# Substitutions in a minibinder against a PIN domain protein

The target is a PIN domain-containing protein from the DPANN group, or possibly one domain of it. Its site is a largely helical, hydrophobic surface edged by polar and charged side chains.

Target sequence: MSEGRYFYDTNAICEILKGNPAYKERSKAGGSTTLFNLAELNYSLKRQGKERADEQTTDYASCLVDVTVADVLEAMSLRVMRRAFSVPDAIGYVVAKRLGLKFLTGDKEFQGMDNVEFVK

Starting 69-residue binder: SLEDEYQPLLKEALKIAEENDFDKEIIQVVEFIASFPIDDFSKTFAQSLIQFAKELVQALKDKAEKQKQ

Modelled complex:
């Protein structure tokens, strides 16, 4: 049963790792992410000097869902119309929709969009 | 190194996209993927990215063939 599961964008994972209470129940609900989000997460954690960056990133490996090249191409078509979307967010949004996952993000560019749960 | 396996794949993907005049957004995603500091990642994670890069090259080759119709 995959109902009620989230797609975590990179920022959502960062907020979960920080222990942000706004993400507590959403973290418990479970979710998925992509290689592109974990790459971005790993880089962000390393720039912050986090000694456990690889371990923290790898902890989310069980949440990985496959991204097809078709997903990437669709996401880039979306970015033509929504230039403010980052590459990982555009891909994550497309993947989330394809898999019936709710896209969990703190990025205001997604607020009010279909299949998005915005958390400030 | 894993970087030595990774970068040629992304260079090939970029070459395909440029030679076939693919949309700028496709070139941008290839450049984004190429920018990952893969030698800084865990071995397992880096190997997954290398596998995705191989699939990307093949998909772009297939896209280029369809455009030649």
């Amino acid at each position: 049963m995959s109902e009620g599961r989230y797609f975590y964008d990179t920022n959502a994972i960062c907020e979960i790792l920080k222990g942000n209470p706004a993400y507590k129940e959403r973290s418990k609900a479970g979710g998925s992410t992509t290689l592109f989000n974990l790459a971005e997460l790993n880089y962000s954690l390393k720039r912050q000097g986090k000694e456990r960056a690889d371990e923290q990133t790898t902890d989310y490996a069980s949440c990985l869902v496959d991204v097809t090249v078709a997903d990437v191409l669709e996401a880039m078509s979306l970015r033509v119309m929504r230039r403010a979307f980052s590459v990982p967010d555009a891909i994550g949004y497309v993947v989330a929709k394809r898999l019936g996952l709710k896209f969990l993000t703190g990025d205001k560019e997604f607020q009010g969009m279909d299949n998005v749960e915005f958390v400030k | 190194s894993l970087e030595d396996e990774y970068q040629p794949l992304l260079k090939e993907a970029l070459k395909i996209a440029e030679e076939n005049d693919f949309d700028k957004e496709i070139i941008q995603v290839v450049e984004f993927i190429a920018s990952f500091p893969i030698d800084d990642f865990s071995k397992t994670f880096a190997q997954s990215l290398i596998q995705f890069a191989k699939e990307l090259v093949q998909a772009l080759k297939d896209k280029a063939e369809k455009q030649k119709q």

The binder meets the site with helix 2, helix 3 and the loop between them. All structures and changes in binding come from computation, not from laboratory measurement. Each mutant is compared with the parent sequence, the best design so far, and its substitutions are kept only where stated.

## 1. E55Y and L56A

With E55Y and L56A in helix 3, computed binding goes down. In the parent sequence, L56 rests against target V69, which binder E55 only grazes. Alanine may be too short to cover that valine, but the mutant cannot be placed reliably.

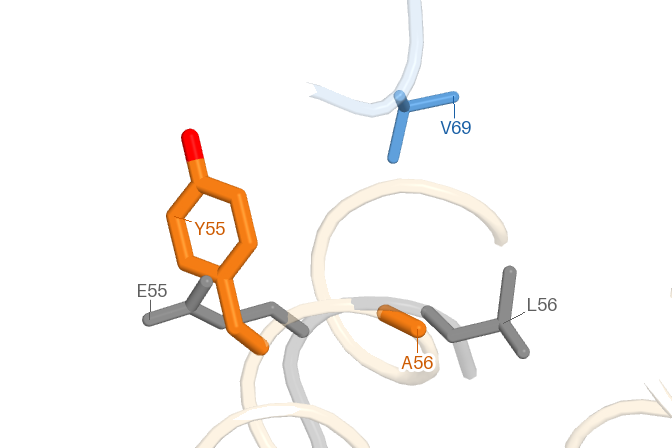
L56A and E55Y near target V69, with old side chains gray, new ones orange and target residues blue. In every panel, a dashed line is a polar contact in that particular model; only those that persist from model to model count as bonds in the text.

## 2. Q28D and F52W

Q28D in helix 2 and F52W in helix 3 raise computed binding. At binder position 28, a hydrogen bond to target R79 becomes a salt bridge. The tryptophan retains packing against target F36 and V72 and adds a hydrogen bond to the target's V67 backbone, which phenylalanine's ring cannot donate. Either could explain the gain, and both are kept.

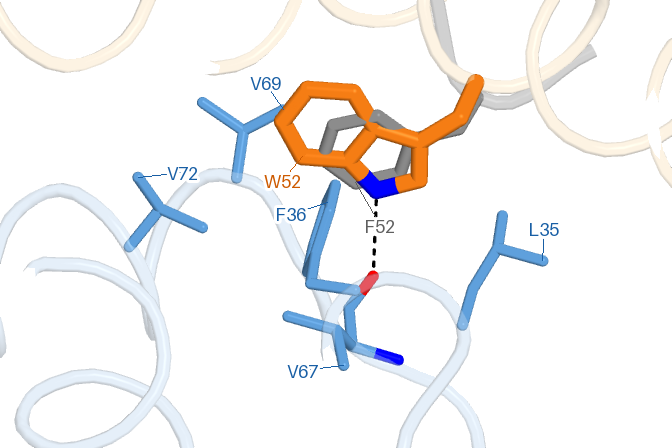
F52W among target L35, F36, V67, V69 and V72.

## 3. F36I and P37I

The binder loop substitutions F36I and P37I lower computed binding. The original residues lie against target A39 and Y43, respectively. Losing an aromatic ring or proline's rigidity may unsettle the loop, although the new contacts are uncertain.

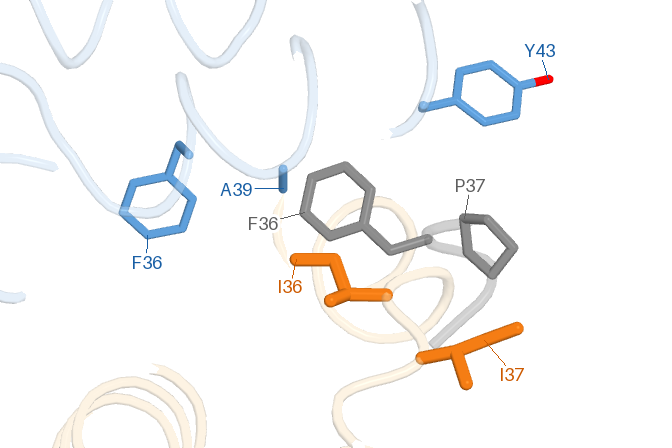
Binder F36I and P37I beside target F36, A39 and Y43.

## 4. V29A and L49E

When V29A in helix 2 accompanies L49E in helix 3, computed binding falls sharply. Binder V29 normally meets target V72 and M76, and binder L49 meets target L35. No dependable arrangement emerges, but shrinking one hydrophobic side chain and charging another plausibly suits these nonpolar patches poorly.

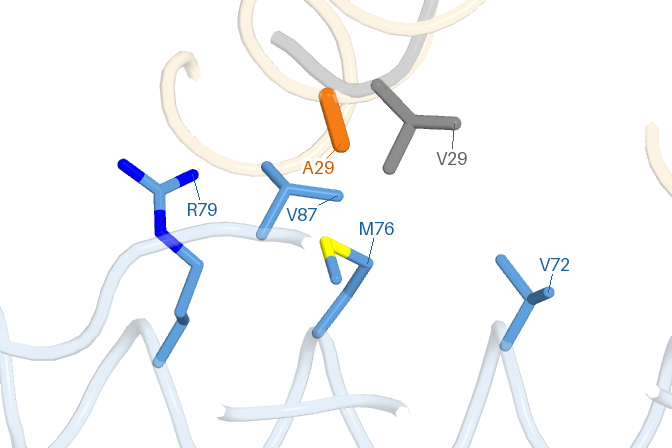
V29A with target V72, M76, R79 and V87.

## 5. W52D and L56N

W52D and L56N, both in helix 3, send computed binding far down. The aspartate removes the ring that covers target F36 and V72 and bonds to the target's V67 backbone, whereas binder L56 only brushes target V69 in the parent sequence. Losing tryptophan seems the likelier cause, though it is not isolated and the mutant's placement is unclear.

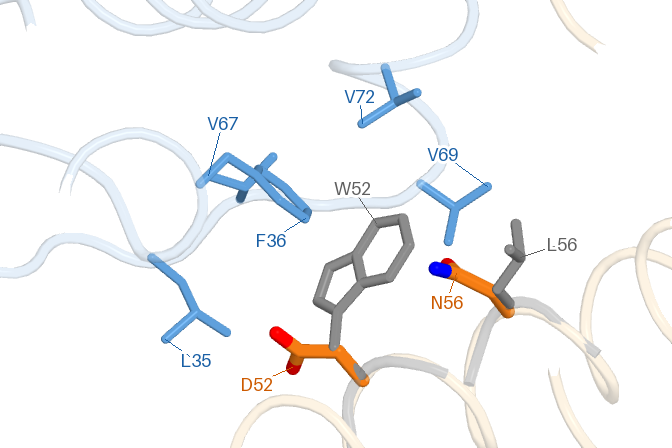
W52D and L56N, laid onto the parent's pose, near target F36, V67, V69 and V72.

## 6. K24N, E25I and D40R

With K24N and E25I in helix 2 and D40R in the loop, computed binding declines. Beforehand, binder K24 has no stable partner, E25 lies against target M76 and V80, and D40 forms a backbone hydrogen bond with target K46. Arginine might repel that lysine, but the modelled complex is too uncertain to tell.

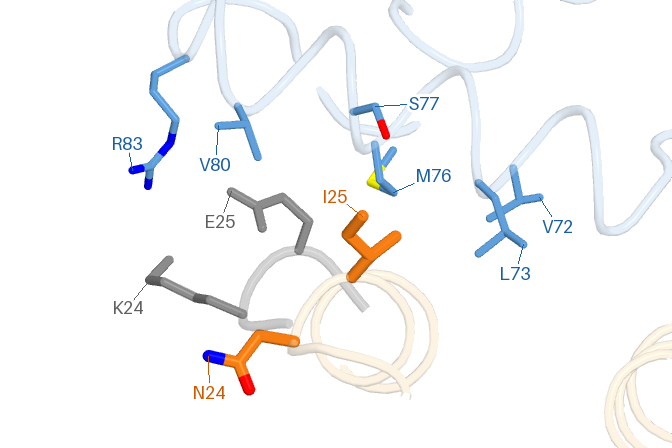
E25I and K24N near target M76, S77, V80 and R83.

## 7. F32L and F41I

Combining F32L in helix 2 with F41I in the loop reduces computed binding. Binder F32 had covered target F36, V87 and P88, and binder F41 had covered target A39, N42 and Y43. Smaller aliphatic side chains may fill these spaces less well, though their positions are unresolved.

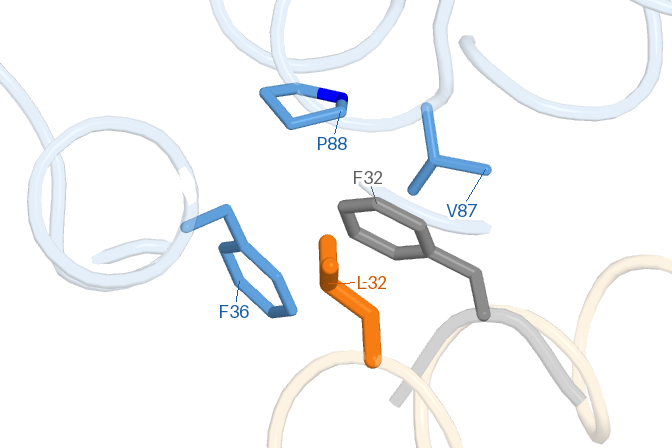
F32L against target F36, V87 and P88.

## 8. D23A and E25Q

After D23A and E25Q in helix 2, computed binding goes up greatly. Binder position 23, previously without a steady contact, now grazes target L73, while position 25 keeps target M76 and loses V80. Binder I26 gains target V72, and V29 gains target F36 and I91, although binder P37 and W52 lose some packing. Removing negative charge may let helix 2 settle against the hydrophobic surface. Both substitutions carry forward.

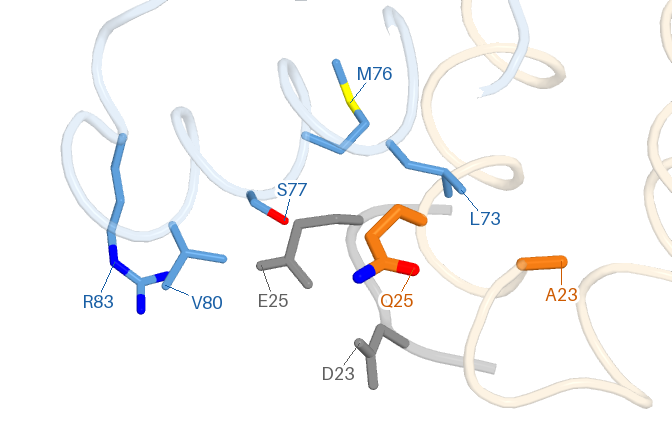
E25Q and D23A near target L73, M76 and V80.

## 9. I26E and F36M

I26E in helix 2 and F36M in the binder loop produce a large drop in computed binding. The isoleucine had met target V72 and L73, and the phenylalanine target A39, E40 and Y43. A carboxylate is probably costly beside valine and leucine, but no trustworthy geometry is available to support this.

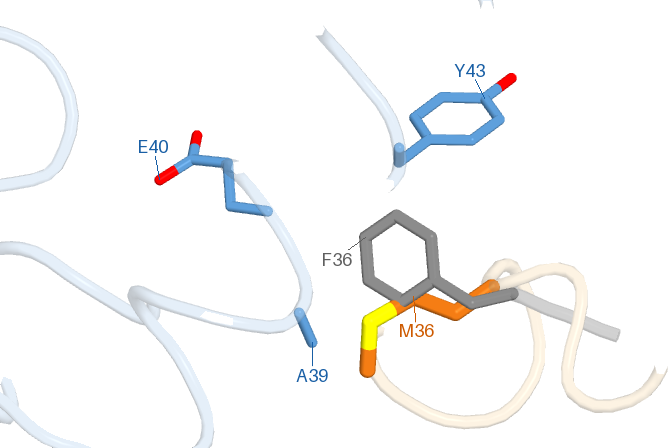
Binder F36M beside target A39, E40 and Y43.

## 10. V29L and F41D

For V29L in helix 2 with F41D in the loop, computed binding drops steeply. Binder V29 sits among target F36, V72, M76 and I91, where leucine may be too bulky. The aspartate removes a ring from target A39 and N42. With the mutant's docking uncertain, either could be responsible.

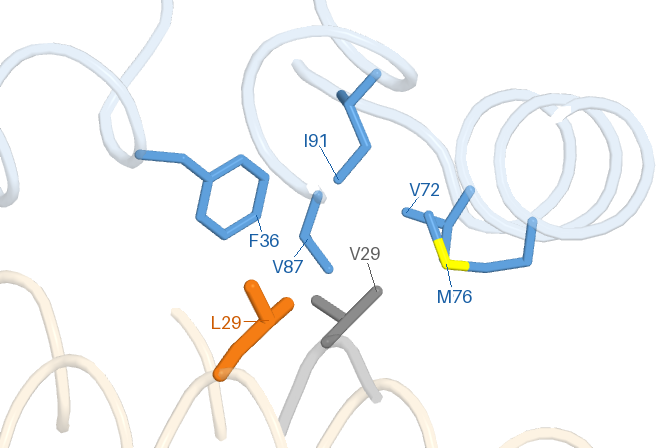
V29L, laid onto the parent's pose, among target F36, V72, M76 and I91.

## 11. F32W, I33M and F45L

F32W and I33M in helix 2, together with F45L in helix 3, increase computed binding. Binder W32 preserves contact with target F36, V87 and P88, and M33 stays on target F36. Binder position 45 shifts from target L35, L38 and A39 to N42. Packing elsewhere is both gained and lost. The larger ring may cover its patch better, but no substitution is isolated, and all three enter the parent sequence.

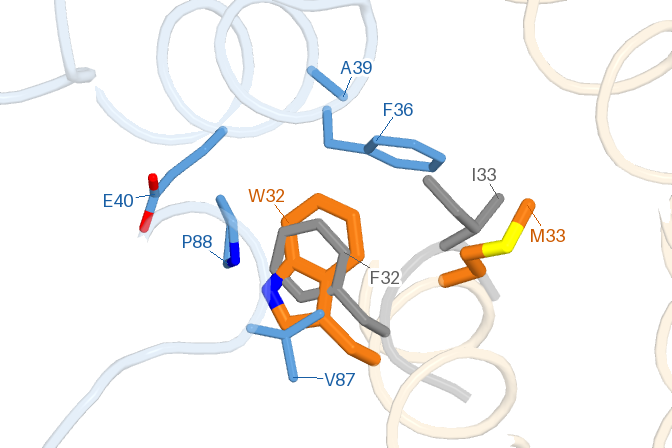
F32W and I33M with target F36, V87 and P88.

## 12. S48A and L49Y

With S48A and L49Y in helix 3, computed binding goes down sharply. Both positions still touch target L35, and the tyrosine retains target A39. Binder F36 loses target A39 and binder F41 loses target Y43, so tyrosine's bulk may displace the loop, though the contacts hardly explain so large a fall.

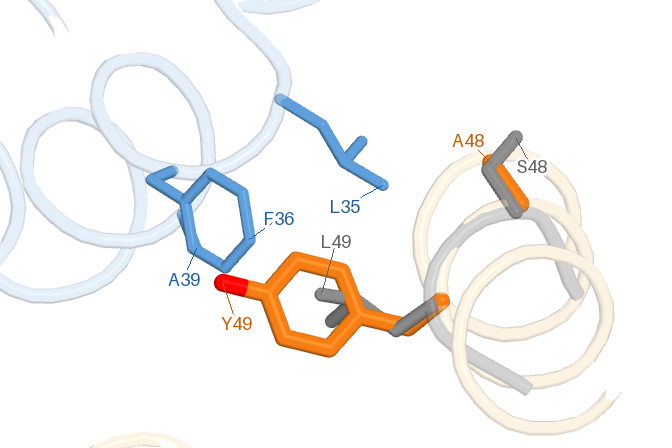
L49Y and S48A beside target L35, F36 and A39.

## 13. F22W and S48R

F22W in helix 2 and S48R in helix 3 leave computed binding essentially unchanged. Either ring at binder position 22 only skims target L73, while the arginine keeps target L35 and also reaches L64. These positions appear to tolerate larger side chains, but neither substitution is kept.

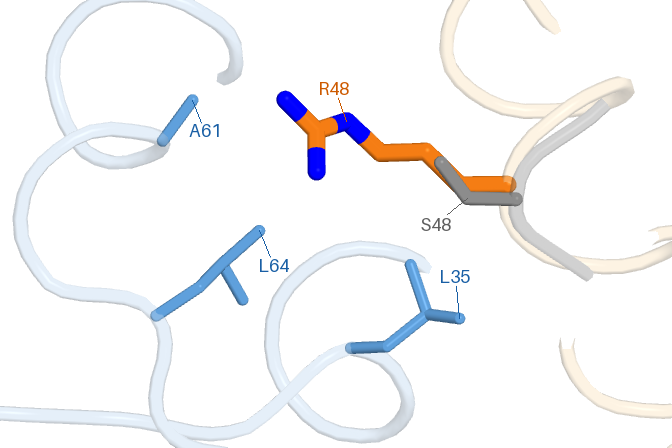
S48R near target L35, A61 and L64.

## 14. S42L and L49R

Pairing S42L in the binder loop with L49R in helix 3 brings computed binding down. The serine had grazed target K46 and D54, and leucine now packs against target D54 and T57. The arginine keeps target A39 but loses L35, suggesting that charge on this hydrophobic patch outweighs the added loop packing.

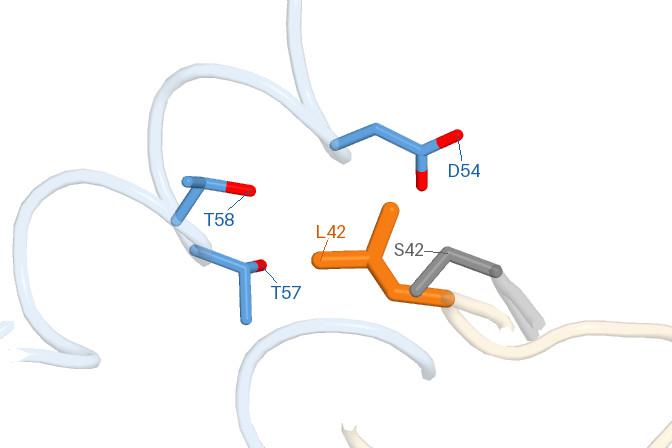
Binder S42L beside target D54, T57 and T58.

## 15. I26Y and F36L

With I26Y in helix 2 and F36L in the binder loop, computed binding rises. The tyrosine retains target V72 and L73, and adds both packing against target V69 and a hydrogen bond to its backbone. Binder position 36 gives up target Y43 and now scarcely reaches A39. The contacts point toward the tyrosine, but it is not tested alone. Both substitutions are kept.

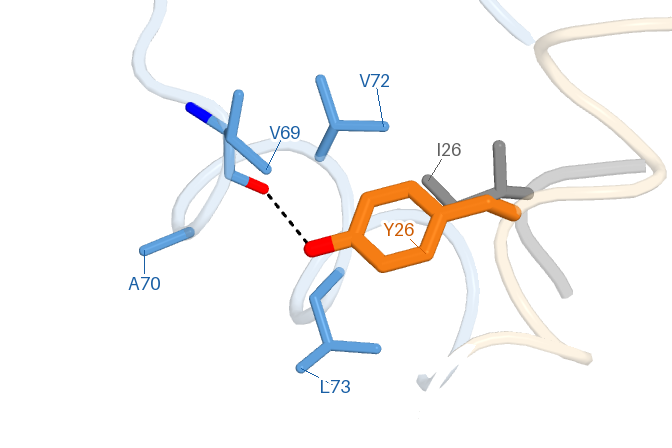
I26Y with target V69, A70, V72 and L73.

## 16. F41W and E55K

F41W in the loop and E55K in helix 3 decrease computed binding. The tryptophan holds target A39 and N42 but loses Y43, so it may fit less well than phenylalanine. The lysine packs against target V69, which glutamate had only brushed.

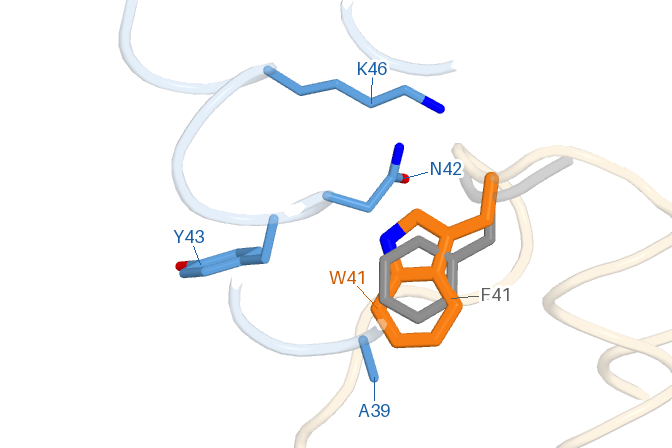
F41W among target A39, N42, Y43 and K46.

## 17. L36M, L45Q and E55T

When L36M in the loop joins L45Q and E55T in helix 3, computed binding goes down. The methionine gains packing against target A39 and Y43. The glutamine keeps target N42 and hydrogen-bonds to the target's L38 backbone but leaves A39, while threonine, like glutamate, skims target V69. Burying a polar amide may cost more than the added contacts return.

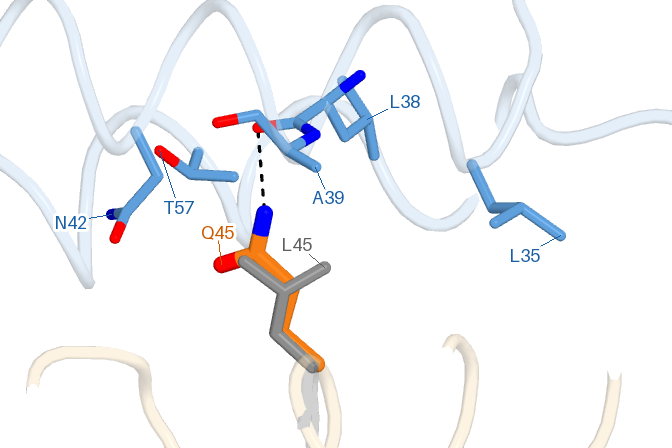
L45Q near target L38, A39 and N42.

## 18. L45I and L49I

L45I and L49I in helix 3 cause computed binding to fall steeply. Binder position 45 trades target N42 for L38 and T57, and position 49 loses target A39. Farther along, binder W52 and A59 both lose target V69, suggesting that the β-branched isoleucines shift how the helix sits.

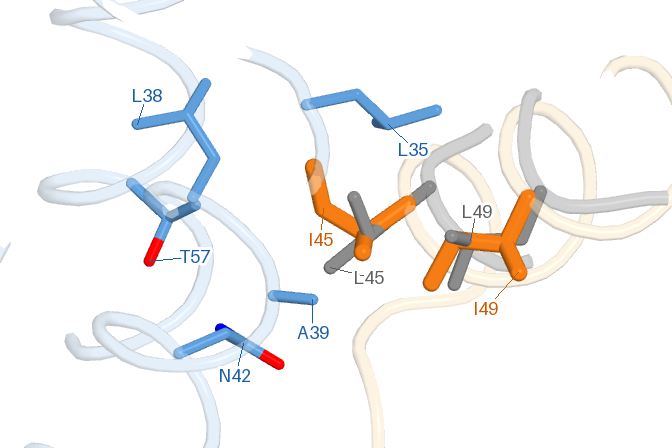
L45I and L49I with target L35, L38, A39, N42 and T57.

## The final design and what the target favors

Mutant 15 is the best overall, with computed binding far above that of the starting binder. It carries D23A, E25Q, I26Y, Q28D, F32W, I33M, F36L, F45L and F52W, and its interface is predicted with confidence.

Final sequence: SLEDEYQPLLKEALKIAEENDFAKQYIDVVEWMASLPIDDFSKTLAQSLIQWAKELVQALKDKAEKQKQ

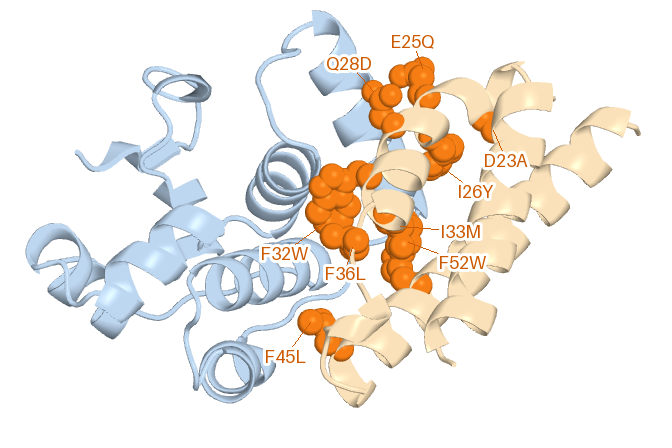
The final complex, with the target pale blue, the binder pale orange and side chains that differ from the start as orange spheres.

The predictions favor a hydrophobic binder face with well-placed polar contacts. Binder Y26 and W52 pack around target V69 and V72 while hydrogen-bonding to the target backbone. Binder W32 and M33 cover target F36, and binder F41 spans target A39, N42 and Y43. Between these, the binder does best with a compact valine at 29 and leucines at 45 and 49. At the edge, the predictions favor aspartate at binder position 28, opposite target R79, and neutral residues at 23 and 25.

They disfavor charge at binder positions 26, 41, 49 and 52, smaller aliphatic replacements for the rings at 32 and 41, resizing V29, and polar or β-branched residues at 45 and 49. Because every mutant combines substitutions, these single-position preferences remain inferences.